Varying a minibinder against a plant PH domain

The binder covers a surface made of a loop and neighboring strands on the PH domain of Pleckstrin homology domain-containing protein 1 from Arabidopsis thaliana. The loop displays a tyrosine and an isoleucine, while the strands carry several arginines.

Target sequence: NPERSGWLTKQGDYIKTWRRRWFVLKRGKLLWFKDQAAAGIRGSTPRGVISVGDCLTVKGAEDVVNKPFAFELSSGSYTMFFIADNEKEKEEWINSIGRSIV

Starting minibinder, 75 residues: GLTNAEQIRLYKRLALTADAEALRKVIKAAEDFHNRMKGAGLLTKEYYDLFQDLDRAMAQRARENAREEERARRQ

Backbone model:
Amino acid sequence: NPERSGWLTKQGDYIKTWRRRWFVLKRGKLLWFKDQAAAGIRGSTPRGVISVGDCLTVKGAEDVVNKPFAFELSSGSYTMFFIADNEKEKEEWINSIGRSIV
Amino acid sequence: GLTNAEQIRLYKRLALTADAEALRKVIKAAEDFHNRMKGAGLLTKEYYDLFQDLDRAMAQRARENAREEERARRQ
């Protein structure tokens, strides 16, 4: 069972468009899929995956991307930006990912 | 001529086999093309999905190139 799953809006890595994806945090990995149905298909390939253990920080990013409820996840080689649906979801995602880093 | 969708798919094909130098050029071209389409009001849902797929491909290829360069440096 995942530690947390749900919708977040993620910015592209090189082409900075915002796309809504279904995210799953489990076993030290953050995975994302087109939608919840795709995540439920056994053996399906996620749209992306990162190892949370490679990350250094997770924190609010509203000032950085100028979007409410935004947060970032940083490693030594990349930073990813996310927008949650509300402040509670933002805080819960930050806390869940933070626990997986430590 | 190429449609907008065909152009995006061309960038993906070019990225999939690009070395690090070529990939930097493809990324810049793809970003410029995206920005021109955005400025022209042409970014429909289908195009956002194509650009996201392209972005994923470019990111994966960049990671592959970095691993190849690290191995070459150590040899």

At the start, the binder's third helix makes most of the contacts. Its F51, L54, D55, M58 and A59 lie against the target loop from G12 to I15, while Y48, D49, Q52, D53 and R56 face target R19 and R47. From the second helix, I27 touches target Y14, and H34 touches target I15 and T17.

All structures and binding outcomes here come from computation, and none from measurement. Each variant carries one binder mutation and is compared with the parent sequence, meaning the best design so far.

A59I is predicted to be deleterious. In the parent sequence, alanine rests against target D13 and Y14. The variant cannot be placed reliably on the target, so its contacts are unknown, but a larger, branched side chain may fit poorly this close to the loop. Alanine stays.

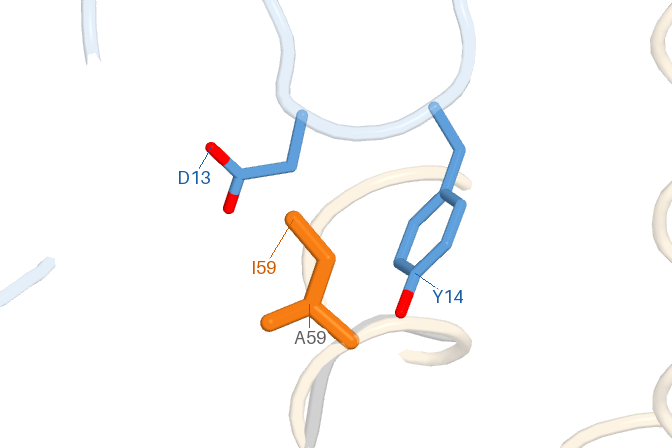
A59I laid onto the earlier design's pose near target D13 and Y14, with the old side chain gray, the new one orange and target residues blue. Only one of the repeated predictions is pictured each time, with dashes for its possible hydrogen bonds; the text counts only contacts that most of the models share.

With Q52D, predicted affinity rises sharply. Glutamine lies against target R19, whereas aspartate forms salt bridges with target R21 and R47. Placing a negative charge among these arginines probably outweighs the accompanying loss of contact between binder Y48 and target T17. This variant becomes the parent sequence.

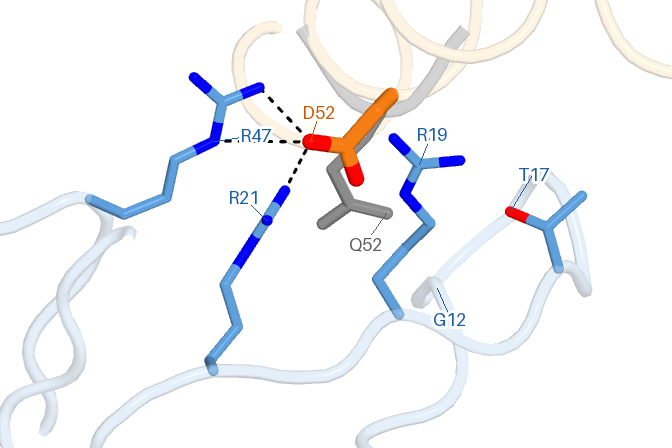
Q52D with target G12, T17, R19, R21 and R47.

F51D is strongly disfavored by the calculation and is dropped. The phenylalanine ring packs against target I15, and no dependable arrangement emerges for the aspartate variant. An acid that suits the adjacent position is probably misplaced here, where it would have to shed water beside a nonpolar side chain.

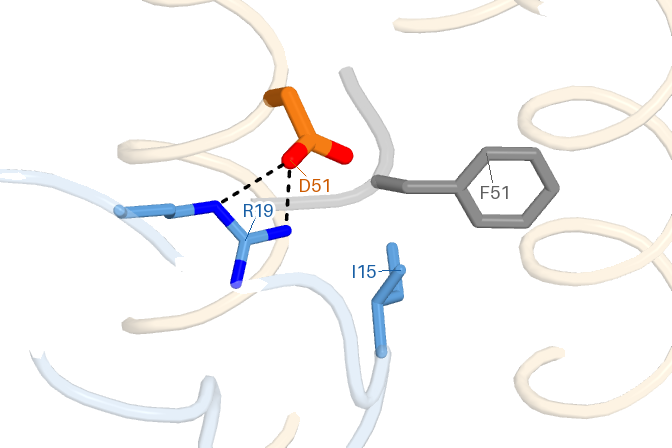
F51D beside target I15 and R19.

R56Y is predicted to be beneficial and is carried forward. Arginine lies against target R47, bringing like charges together. Tyrosine instead packs against target W32 and G48 and hydrogen bonds to the backbone of V49. Elsewhere, binder D49 gains a salt bridge to target R21, and binder R63 meets target Y78. Both the relief of repulsion and the new contacts may contribute.

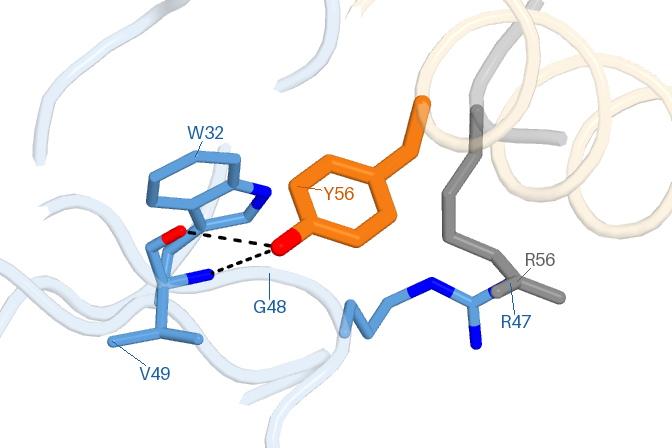
R56Y with target W32, R47, G48 and V49.

The calculation favors Y48L, which joins the parent sequence. Leucine keeps the backbone hydrogen bond to target R19 but gives up the packing that tyrosine has against that residue. Since nothing new forms, the contacts do not explain the gain.

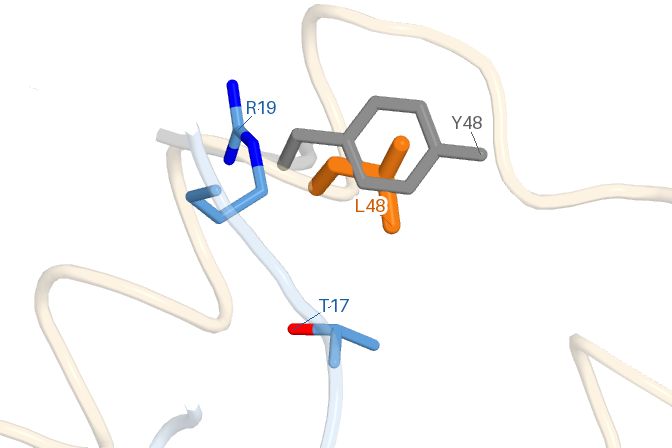
Y48L near target T17 and R19.

M58S makes predicted affinity fall steeply. Methionine spans target Y14 and I15, while the short, polar serine reaches only Y14. Binder Y56 also loses its packing against target W32 and G48, and binder D49 its salt bridge to target R21. New contacts from binder D52, L54 and A59 apparently cannot compensate, and methionine is retained.

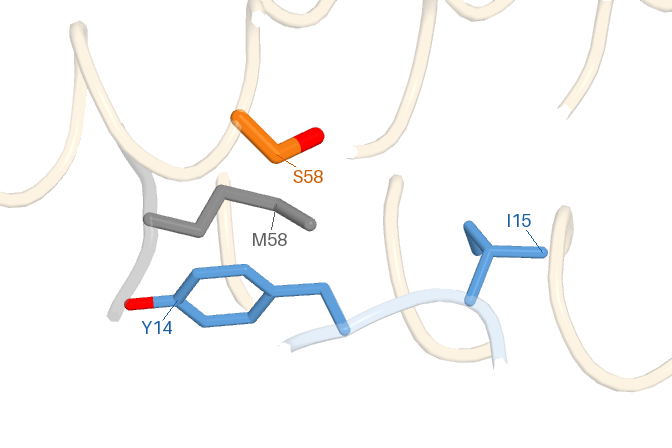
M58S beside target Y14 and I15.

D55N is disfavored by the calculation, so aspartate remains. The aspartate hydrogen bonds to the backbone of target D13, Y14 and I15, despite sitting near the negative charge of D13. Asparagine removes that repulsion but loses both the hydrogen bond and the packing with D13. A carboxylate accepts hydrogen bonds through both oxygens, and this hold on the loop seems worth the electrostatic cost.

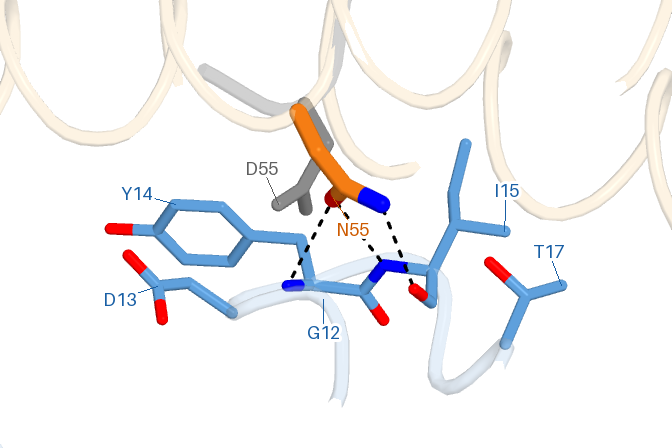
D55N with target G12, D13, Y14, I15 and T17.

M58V is predicted to be highly deleterious and is set aside. Like serine, valine keeps contact with target Y14 and loses I15. Binder Y56 comes away from target W32, G48 and V49, although binder L48, L54 and A59 gain contacts. Taken together, the serine and valine variants suggest that position 58 needs reach, and that being nonpolar is not enough.

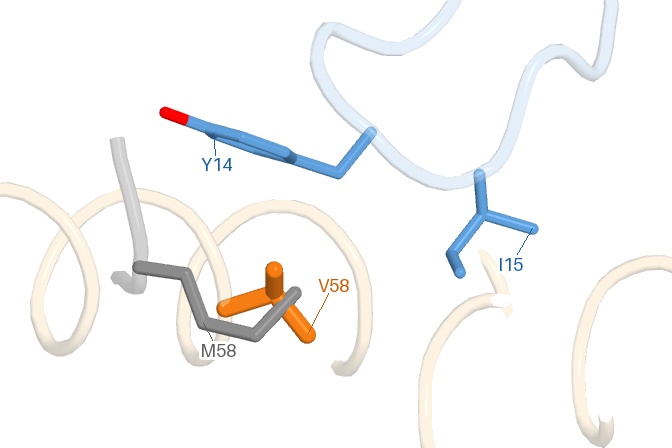
M58V next to target Y14 and I15.

With Y56I, predicted affinity falls. Isoleucine touches target R47 in place of tyrosine's partners W32, G48 and V49, and the salt bridge from binder D49 to target R21 disappears. Isoleucine is also uncharged, so tyrosine's advantage probably goes beyond removing a positive charge and involves its ring and hydroxyl. Tyrosine stays.

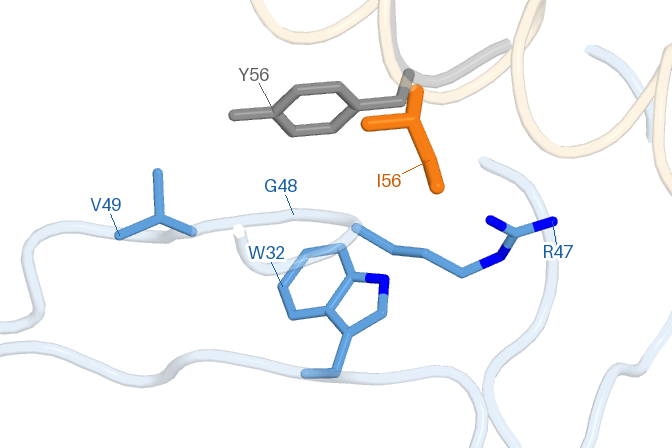
Y56I with target W32, R47, G48 and V49.

D52E is favored by the calculation. Glutamate preserves aspartate's salt bridges to target R21 and R47, and adds both packing and a salt bridge with R19. Its extra methylene group likely lets the same charge reach more of the arginine cluster. The parent sequence now carries E52 alongside L48 and Y56.

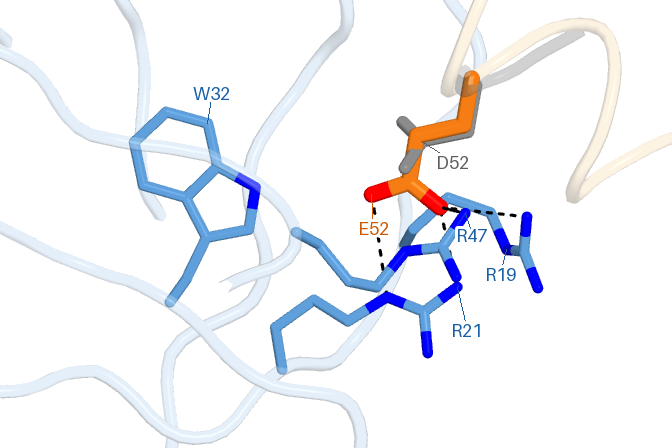
D52E among target R19, R21, W32 and R47.

For D55W, the fall in predicted affinity is large, and the mutation is discarded. The model gives no trustworthy placement for this variant. Aspartate fits closely against the target loop from G12 to I15, where a bulky indole would probably struggle for room and could not accept the same backbone hydrogen bonds.

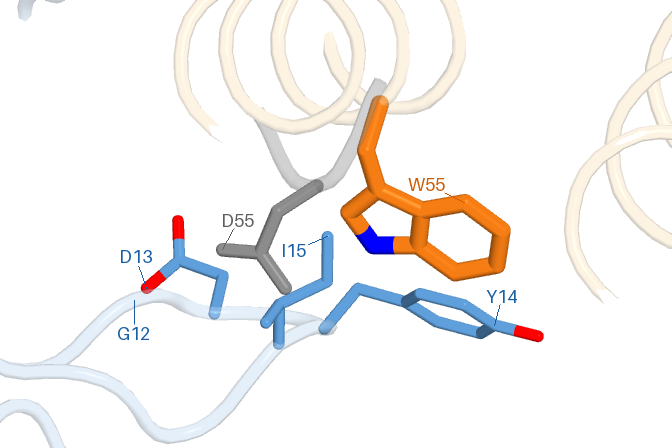
D55W with target G12, D13, Y14 and I15.

E52Q, which restores the starting residue, is predicted to be strongly deleterious. Glutamine still lies against target R19 and hydrogen bonds to R21, but the salt bridges to R19, R21 and R47 are gone. Because the two side chains are nearly the same size, the comparison points to charge as the important property. Glutamate is kept.

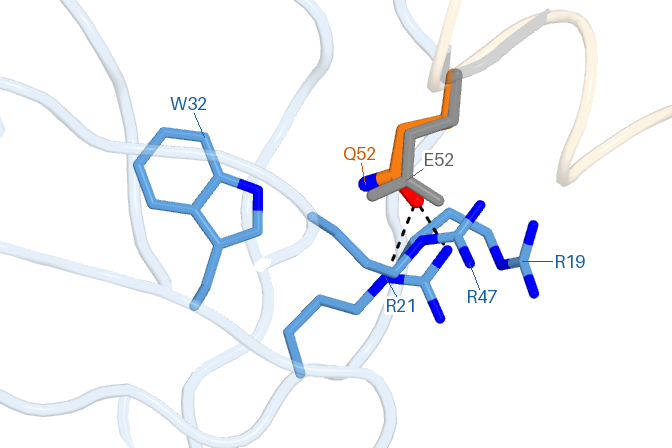
E52Q near target R19, R21, W32 and R47.

A59I, now made in the current parent sequence, is heavily disfavored by the calculation. Alanine here touches target D13, and isoleucine touches Y14 as well. However, binder R63 loses its salt bridge to target D13 while gaining a hydrogen bond to target Y78. That exchange may be costly, though the setback in both backgrounds suggests a more general shortage of room. Alanine again stays.

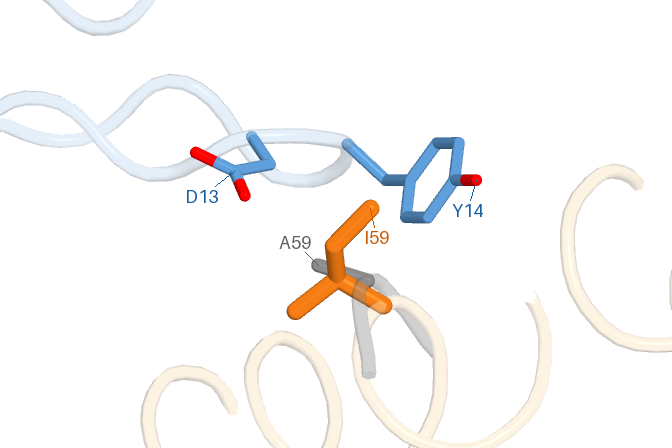
A59I beside target D13 and Y14.

L54V is predicted to be neutral. Leucine only grazes target I15 in the parent sequence, and valine makes no persistent contact with the target, so there seems to be little to lose by shortening it. The parent sequence keeps leucine.

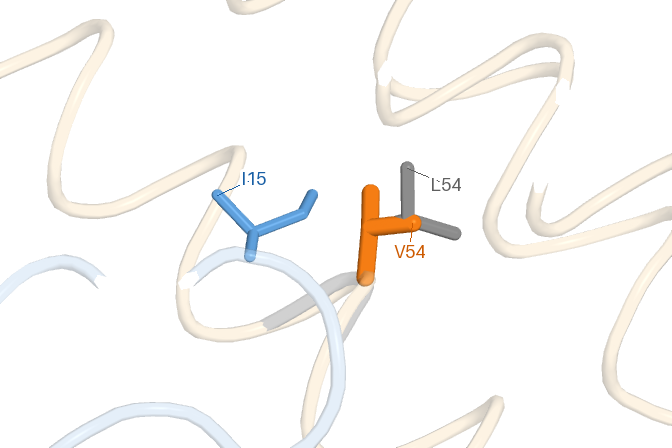
L54V near target I15.

E52N brings a steep fall in predicted affinity and is not adopted. Like glutamine, asparagine contacts target R19 and hydrogen bonds to R21 but cannot form salt bridges. Backbone hydrogen bonds from binder L48 to target R19 and from binder D49 to target R47 also vanish, as does the packing of binder D55 against target I15. Both amides thus support the inference that this site prefers an acid.

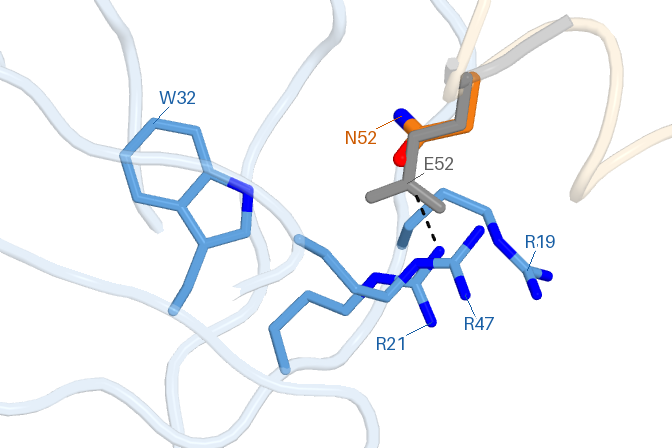
E52N with target R19, R21, W32 and R47.

Q60L leaves predicted affinity about the same. Glutamine just brushes target V49, and leucine finds no lasting partner. The position appears to lie at the rim of the interface, where added hydrophobicity has little to act on, and glutamine remains.

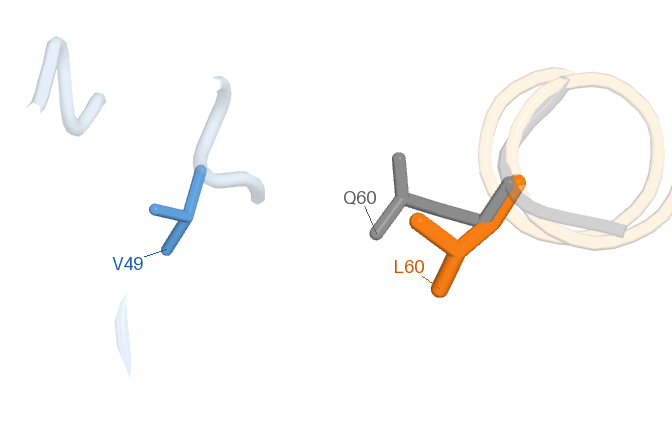
Q60L near target V49.

The best design of the series differs from the start by Y48L, Q52E and R56Y. The calculation favors it over the start by a wide margin and models its interface with confidence.

Final sequence: GLTNAEQIRLYKRLALTADAEALRKVIKAAEDFHNRMKGAGLLTKEYLDLFEDLDYAMAQRARENAREEERARRQ

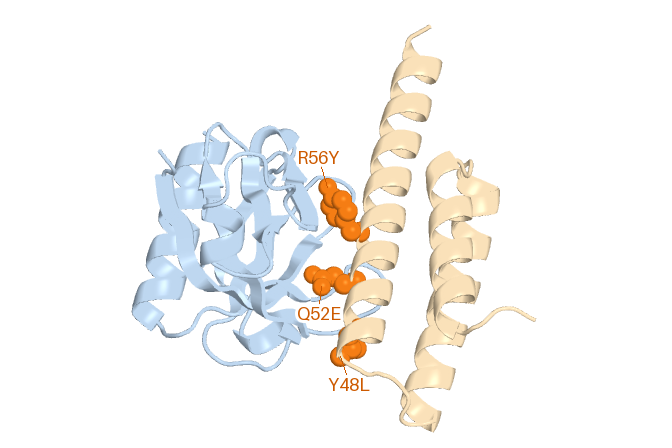
The whole final complex, with the target pale blue, the binder pale orange and the side chains that differ from the start as orange spheres.

Along the target's strands, the predictions favor a binder that answers R19, R21 and R47 with negative charge. Glutamate does best at binder position 52, supported by salt bridges from D49 and D53, which are not varied here. Position 56 prefers tyrosine, which reaches target W32, G48 and the V49 backbone, over arginine or isoleucine. Leucine is preferred to tyrosine at 48, for reasons that remain unclear.

At the target's loop, the predictions favor aspartate at binder position 55 to hold the backbone, phenylalanine at 51 against target I15, a long nonpolar methionine at 58 across target Y14 and I15, and a small alanine at 59. Positions 54 and 60 tolerate the mutations tried. The changes to avoid, by these predictions, are neutral amides at 52 or 55, an acid at 51, short side chains at 58, and added bulk at 55 or 59.